# Fitting a helical minibinder to a MaoC-like domain

How can a small protein grip a surface that offers few large hydrophobic side chains? The site on this MaoC-like domain-containing protein from Pseudomonadota combines strands rich in serine and threonine, several positive charges and mostly polar loops, with scattered nonpolar groups. Covering it displaces water, a cost that good packing or new hydrogen bonds must repay.

Target sequence: MAPLVKAQKIMASRERFWEDFIVGERYSTSTRTITEADQDHFCKLVGYDVPLFLDDSQAPDPPYAGRICPSHLIMSVATAMTGRLFSSSLLGLLGIDNGKFMEPVHPGDTLSTKVEVIEKRLTSKAGRGIIIFRDHVFNQHGVEVFKVDKITLIRCREAKT

Starting binder, 74 residues: MKKKVSEEEIVEFLDELMKEISPEDFEDKLNFLMYVHLNVKDLYEAKGAPFTKKDRKNLKKLAEEAYKKVFGKR

Backbone model:
Amino acid sequence: MAPLVKAQKIMASRERFWEDFIVGERYSTSTRTITEADQDHFCKLVGYDVPLFLDDSQAPDPPYAGRICPSHLIMSVATAMTGRLFSSSLLGLLGIDNGKFMEPVHPGDTLSTKVEVIEKRLTSKAGRGIIIFRDHVFNQHGVEVFKVDKITLIRCREAKT
Amino acid sequence: MKKKVSEEEIVEFLDELMKEISPEDFEDKLNFLMYVHLNVKDLYEAKGAPFTKKDRKNLKKLAEEAYKKVFGKR
């Protein structure tokens, strides 16, 4: 029998400290549908006044596609979906690297994220370390639409018996 | 030579995958279908095999069948 590929762990909300993450582990988020209203709200919130995001007639794929989602909306939603990994241990997002938007996303699309632990290291400050997560974001058709590496600062487990 | 993933390999992988999950792990059908899709893409990656449009279409069918097996007996 060929070696089994380990299933992605289902991302349930629970306490995870730096020590609990293992390089090579993969997690699957739930899904999030980006609605027309979500996009309108986001564009208004951040001040986007770009026809590409507001006007269906400016869509890259006429006449059915409609407007596309701003890249920053996609990144914001996808990152927020991974929040269940941390409960109380997330201390900060120190950086984002290697971001790529590969396919357009439209209002009505549903996203899910595969999260891979690609690196962990301690810092000079006691009680916390770095985890680098690689997020792969897919639409409801299984097409990868976005990927990014997130450099996070994560609390270590405190000593106990 | 091009590496491939056979339908039998996918079915065997899905059978093992289903042992690791419960229906309550998923919010809805789409969540389950996307979970299956993403795990099978991991299988393709591990074998170094390309994941083509034809593979995606076939996987959609197999994922629907897996859904019925897990949730159809509610």

All structures and binding outcomes here are predictions from modelled interfaces, not measurements. Each candidate adds mutations to the running best, initially the starting binder, and is compared with it.

## Candidate 1: Glu27→Gln, Leu30→Val, Asn39→Pro

With Glu27→Gln in the loop before helix 2, and Leu30→Val and Asn39→Pro within that helix, computed binding goes down. In the starting binder, Glu27 only grazes the target, Leu30 rests against target Thr110 and Gln140, and Asn39 hydrogen-bonds to the backbone of target Gln8. The candidate cannot be placed reliably. Proline may distort the helix, but the mutations are not tested separately. The starting binder remains the running best.

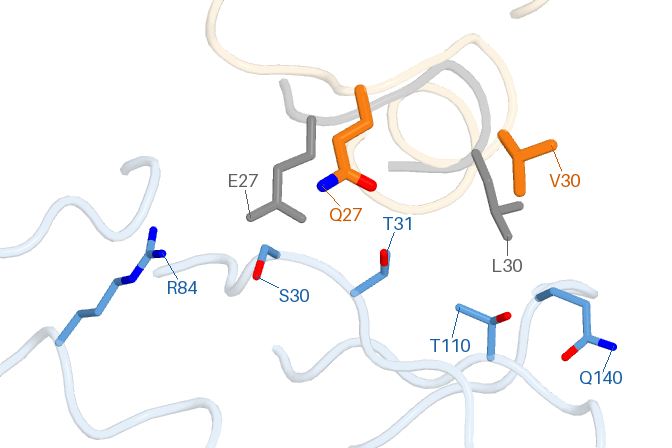
Glu27→Gln and Leu30→Val overlaid on the earlier pose, with old side chains in gray, new ones in orange and target Ser30, Thr31, Arg84, Thr110 and Gln140 in blue. Dashes in these pictures mark polar contacts in a single prediction; some don't hold up in repeat predictions, and the text doesn't count them.

## Candidate 2: Leu38→Lys

Leu38→Lys, in helix 2, makes the modelled interaction much stronger. Lysine keeps leucine's contact with target Phe138 and its backbone hydrogen bond to target Gln8. It adds hydrogen bonds to target Ser28, Ser112 and the Thr113 backbone, although binder Lys41 loses its bond to the target Gly142 backbone. The longer side chain apparently reaches polar strand groups that leucine leaves unused. This becomes the running best.

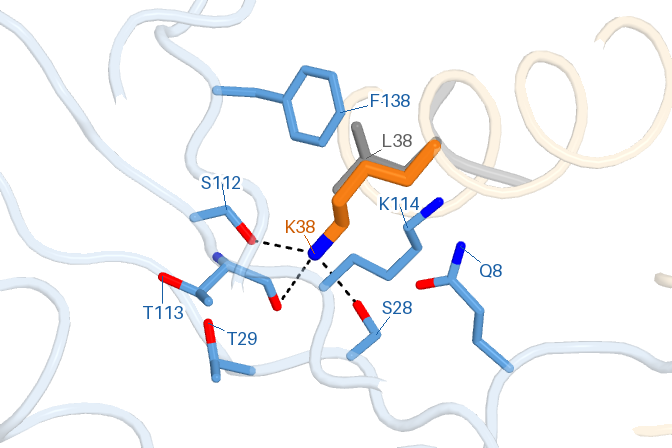
Leu38→Lys with target Gln8, Ser28, Ser112, Thr113 and Phe138.

## Candidate 3: Arg56→Leu

Arg56→Leu, in helix 3, leaves computed binding about the same. Arginine skims the target loop from His141 to Val143, while leucine only brushes His141, and binder Lys41 regains its bond to target Gly142. Neither side chain seems to contribute much in this design. Arg56 stays.

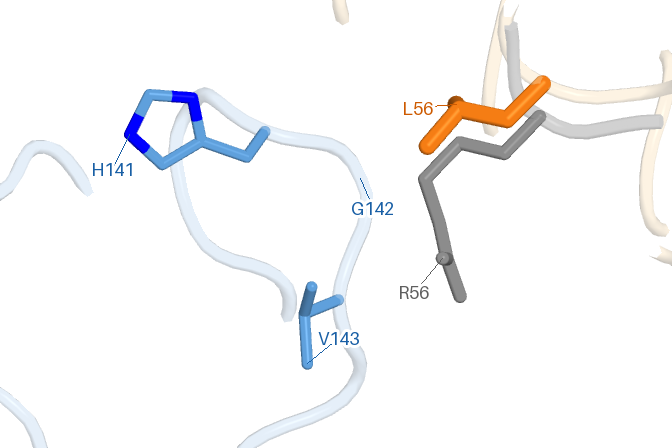
Arg56→Leu with target His141, Gly142 and Val143.

## Candidate 4: Ile21→Val

For Ile21→Val, in the loop after helix 1, the calculation shows no clear preference. Both branched hydrophobic side chains lie against target Ile10, so the extra carbon of isoleucine appears dispensable. The running best is unchanged.

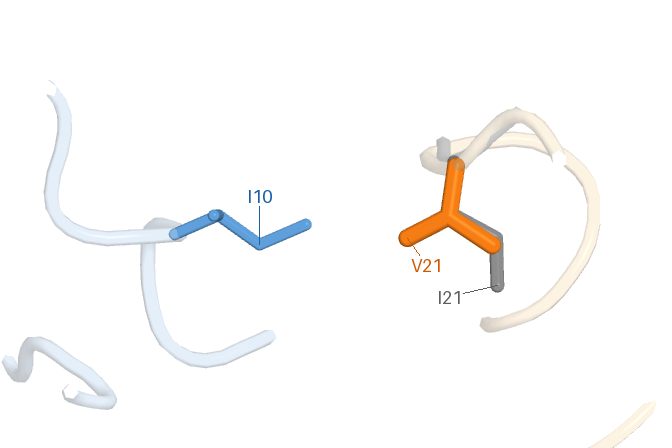
Ile21→Val with target Ile10.

## Candidate 5: Tyr35→Arg

Tyr35→Arg, in helix 2, is strongly disfavored by the calculation. Tyrosine hydrogen-bonds to the backbone of target Gln8 and fits against target Gln8, Ile10 and Ser28. With arginine, no dependable binding arrangement emerges. A flexible, charged side chain probably cannot replace the ring's broad packing surface. Tyr35 is retained.

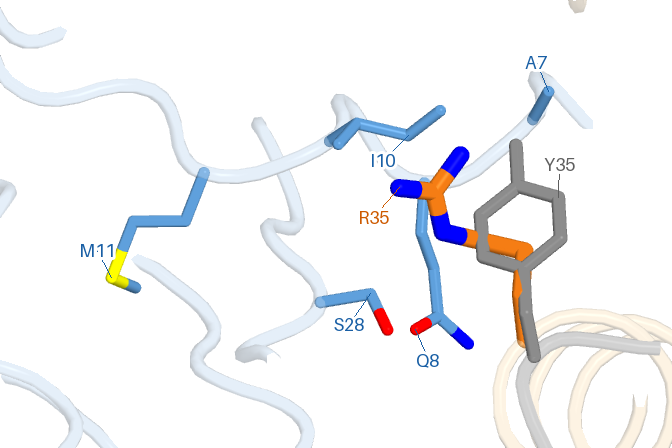
Tyr35→Arg overlaid on the earlier pose, with target Gln8, Ile10 and Ser28.

## Candidate 6: Lys38→Phe, Lys41→Leu, Lys60→Leu

Combining Lys38→Phe and Lys41→Leu in helix 2 with Lys60→Leu in helix 3 raises computed binding. Phe38 gives up lysine's hydrogen bonds and spreads across target Ser28, Ser112, Thr113, Lys114 and Phe138. Leu41 settles against target Phe138, which Lys41 only grazed, and Leu60 lightly meets target His141, where Lys60 had no lasting contact.

Elsewhere, binder Met34 joins the packing around target Phe138 and binder Glu27 forms a salt bridge with target Arg84, while binder Ile21 and Asn31 loosen their contacts. A hydrophobic cluster around Phe138 plausibly explains the gain, though no single mutation can be credited. All three enter the running best.

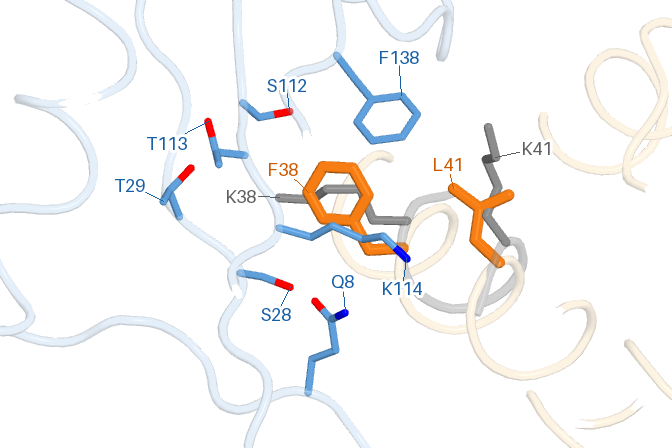
Lys38→Phe and Lys41→Leu with target Ser28, Ser112, Thr113, Lys114 and Phe138.

## Candidate 7: Phe26→Val, Glu27→Asp, Glu45→Leu

When the loop mutations Phe26→Val and Glu27→Asp accompany Glu45→Leu in helix 2, the modelled interaction gets much weaker. Val26 retains little of phenylalanine's contact with target Ile10, although binder Ile21 returns to that residue. The shorter Asp27 loses the salt bridge to target Arg84, and uncharged Leu45 loses the one to target Arg26. The cost cannot be divided among these losses, and none of the mutations is kept.

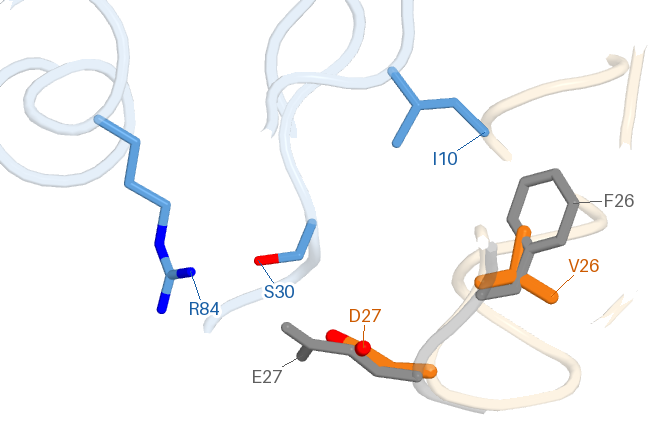
Glu27→Asp and Phe26→Val with target Ile10, Ser30 and Arg84.

## Candidate 8: Tyr35→Asp

Tyr35→Asp, in helix 2, sends computed binding sharply down, and the binder's placement becomes uncertain. Aspartate is probably too short and polar to reproduce tyrosine's packing against target Gln8, Ile10 and Ser28 or its bond to the Gln8 backbone. Both charges are now disfavored here, which suggests that the ring's shape and hydroxyl matter. Tyr35 stays.

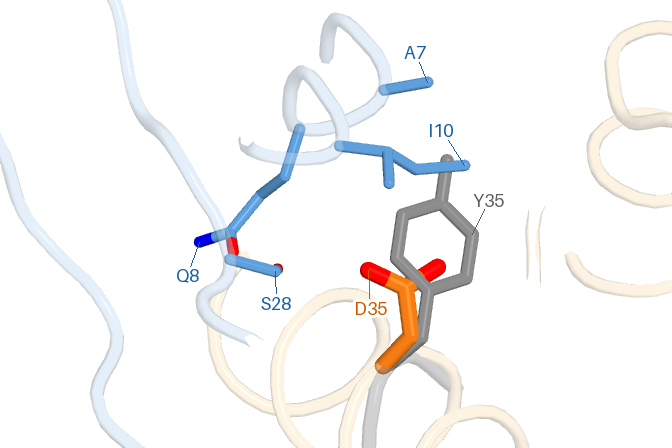
Tyr35→Asp overlaid on the earlier pose, with target Gln8, Ile10 and Ser28.

## Candidate 9: Asp42→Val

Asp42→Val, in helix 2, greatly weakens the modelled interaction. Aspartate forms salt bridges with target Arg26 and Lys114 and a hydrogen bond with target Gln8. Valine touches target Val5, Gln8 and Arg26 but supplies none of those bonds. Binder Leu17, Tyr35 and His37 also lose contacts, and binder Glu45 sits near the like charge of target Glu116. Nonpolar contact seems a poor substitute for a carboxylate between positive charges, and Asp42 remains.

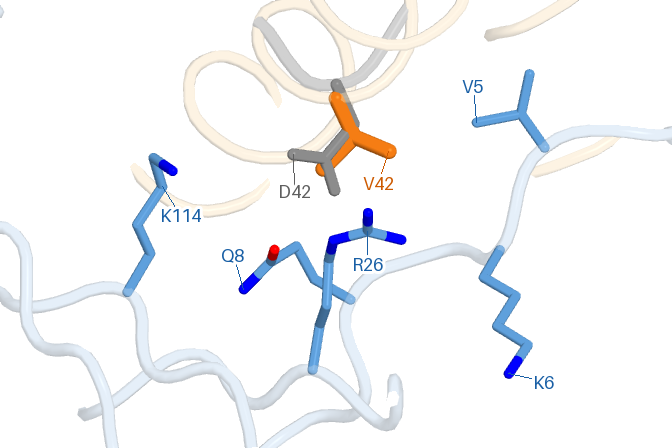
Asp42→Val with target Val5, Gln8, Arg26 and Lys114.

## Candidate 10: Ala63→Arg

Ala63→Arg, in helix 3, is favored by the calculation. Alanine makes no lasting target contact, whereas arginine reaches far enough to hydrogen-bond to the backbone of target Gln140. Binder Arg56 now bonds to the target His141 backbone, and binder Leu60 rests against that histidine. Some contacts with target Gly142 and Ser28 fade, but helix 3 appears better anchored to the target loop. This candidate becomes the running best.

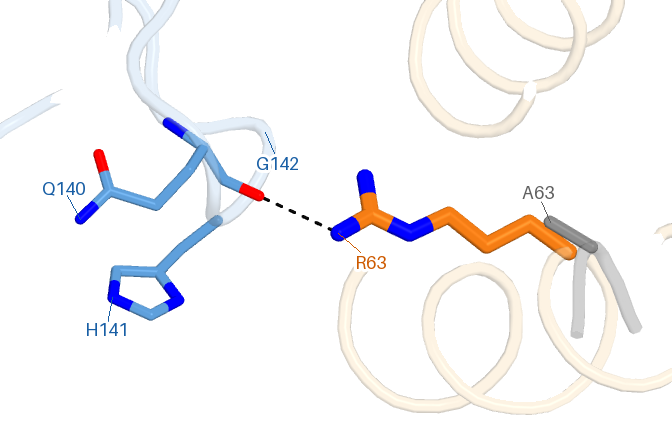
Ala63→Arg with target Gln140, His141 and Gly142.

## Candidate 11: Asn31→Leu

With Asn31→Leu, early in helix 2, computed binding falls steeply. Both side chains only skim target Thr29, Ser30 and Thr31, so the direct contacts do not explain the drop. Binder Glu27 loses its salt bridge to target Arg84 and binder Glu45 approaches target Glu116, which may reflect a wider shift. The running best keeps Asn31.

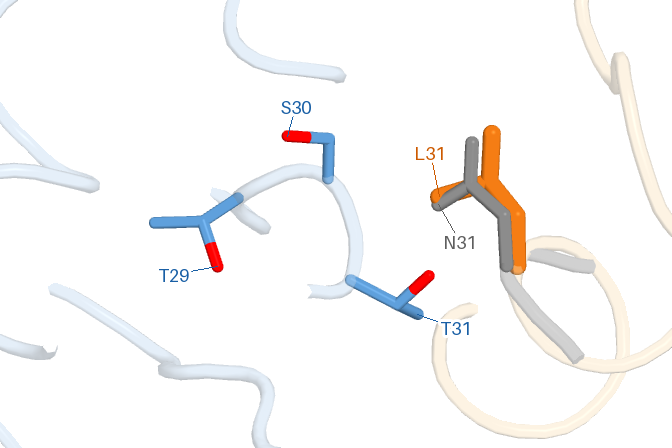
Asn31→Leu with target Thr29, Ser30 and Thr31.

## Candidate 12: Asp25→Glu

Asp25→Glu, in the loop before helix 2, makes no clear difference to the modelled interaction. Both acids lie against target Ile10, and the added length brings no new partner. Asp25 is retained.

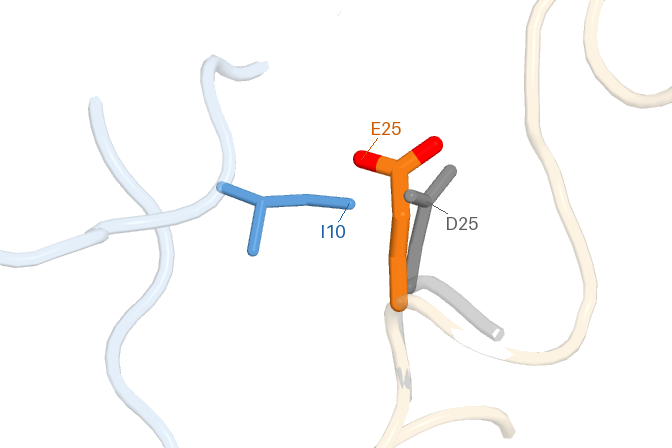
Asp25→Glu with target Ile10.

## Candidate 13: Asp28→Leu, Arg56→Ser, Leu60→Lys

Together, Asp28→Leu in the loop and Arg56→Ser and Leu60→Lys in helix 3 are heavily disfavored by the calculation. Position 28 grazes target Thr31 either way. Ser56 loses arginine's bond to the target His141 backbone and its contact with target Val143, while Lys60 trades packing against His141 for a hydrogen bond. Binder Glu27 also loses its salt bridge.

Arg56 was replaceable in candidate 3, before it made that backbone bond. It may matter more now, but this combination cannot establish that. The running best stands.

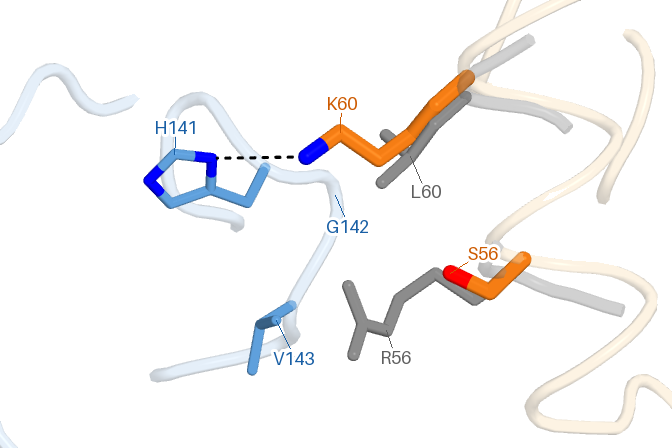
Arg56→Ser and Leu60→Lys with target His141, Gly142 and Val143.

## Candidate 14: Leu60→Tyr

After Leu60→Tyr, in helix 3, the modelled interaction is weaker. Tyrosine keeps the contact with target His141 and adds a hydrogen bond to its backbone. However, binder Arg56 and Arg63 lose their bonds to the backbone of target His141 and Gln140, respectively. The larger ring may displace these neighbors, costing more than it adds. Leu60 stays.

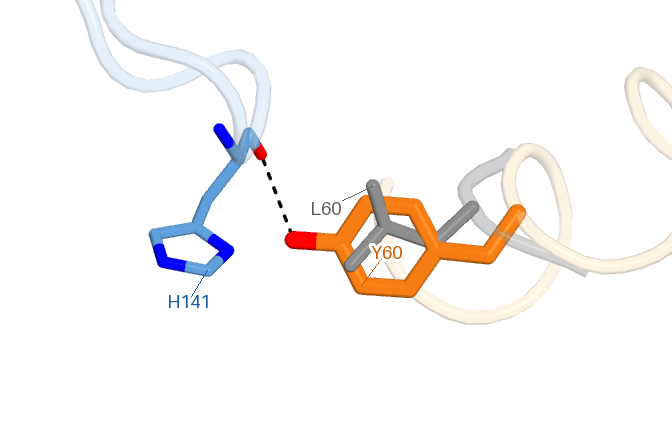
Leu60→Tyr with target His141.

## Candidate 15: Leu30→Glu, Met34→Asn, Val40→Phe

Leu30→Glu, Met34→Asn and Val40→Phe, all in helix 2, lower computed binding greatly. In the running best, Leu30 covers target Thr31, Thr110 and Gln140, Met34 covers target Ser112, Phe138 and Gln140, and Val40 has no lasting target contact. The candidate yields no trustworthy pose. Polar replacements may spoil the packing, or Phe40 may disturb the binder's own fold. None is carried forward.

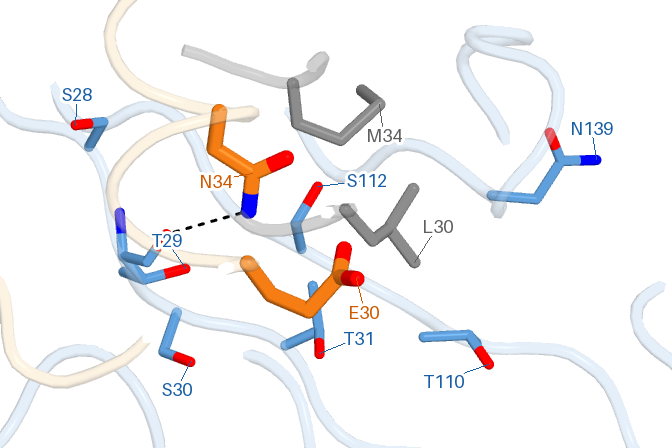
Met34→Asn and Leu30→Glu with target Thr31, Thr110, Ser112 and Asn139.

## Candidate 16: Glu27→Lys

Glu27→Lys, in the loop before helix 2, leaves computed binding essentially level. The salt bridge to target Arg84 gives way to a hydrogen bond with the target Thr31 backbone. The bridge therefore seems replaceable, and its loss alone is unlikely to explain candidates 7, 11 and 13. Glu27 remains in the running best.

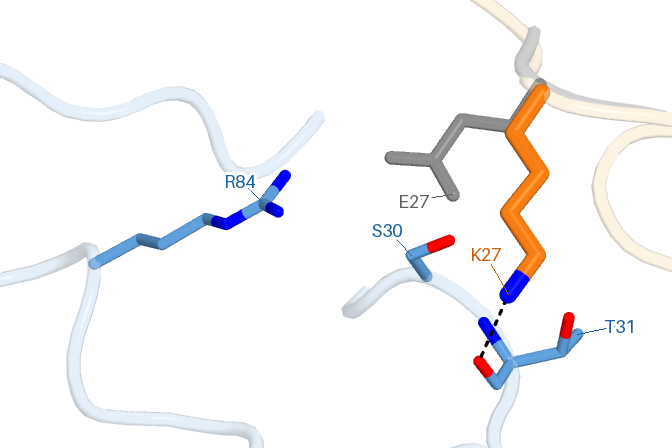
Glu27→Lys with target Ser30, Thr31 and Arg84.

## Candidate 17: Glu27→Gln, Asn31→Lys, Met34→Asn

With Glu27→Gln in the loop and Asn31→Lys and Met34→Asn in helix 2, the modelled interaction gets far weaker. The mutations remove the acid paired with target Arg84, the asparagine beside target Thr29 to Thr31, and the methionine against target Phe138. The complex cannot be modelled with confidence. Met34→Asn also appears in candidate 15, making it a suspect, though it is never tested alone. The running best is unchanged.

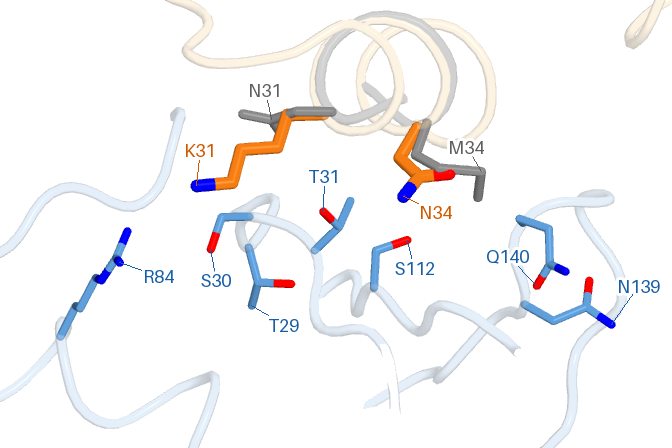
Met34→Asn and Asn31→Lys overlaid on the earlier pose, with target Thr29, Ser30, Thr31, Ser112 and Gln140.

## The overall best design

Candidate 10 is the overall best, with a confidently modelled interface and much stronger predicted binding than the start. It carries Leu38→Phe (by way of lysine), Lys41→Leu, Lys60→Leu and Ala63→Arg.

Final sequence: MKKKVSEEEIVEFLDELMKEISPEDFEDKLNFLMYVHFNVLDLYEAKGAPFTKKDRKNLLKLREEAYKKVFGKR

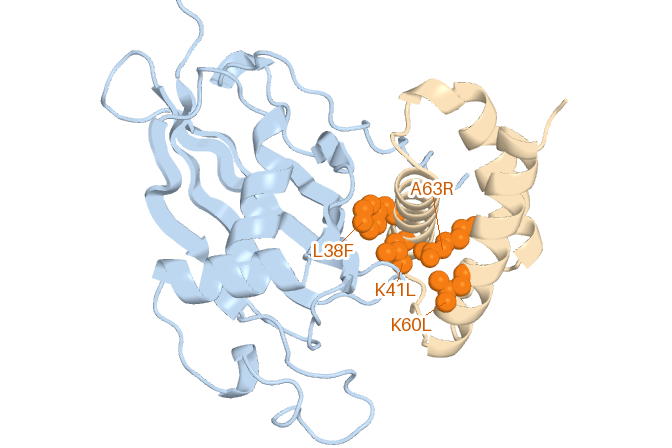
The whole final complex, with the target in pale blue, the binder in pale orange and side chains that differ from the start as orange spheres.

## What this target wants from a binder

The predictions favor an interface carried by helix 2. Binder position 35 suits tyrosine, which packs and hydrogen-bonds at target Gln8, and position 42 suits an acid between target Arg26 and Lys114. Position 38 rewards reach across the target strands, through either lysine's hydrogen bonds or, alongside Leu41 and Leu60, phenylalanine's ring. Evidence from combined mutations also supports keeping binder Phe26, Leu30 and Met34 hydrophobic, Asn39 beside target Gln8, and Glu45 opposite target Arg26.

On helix 3, the calculation favors Arg63 reaching the target Gln140 backbone, with Leu60 and Arg56 engaging target His141. Binder positions 21 and 25 tolerate the conservative changes tried, and position 27 accepts either glutamate or lysine.

The predictions argue against a charge at binder position 35, valine at 42, leucine at 31 and tyrosine at 60. With less certainty, they also discourage proline within helix 2 and polar replacements for Leu30 and Met34.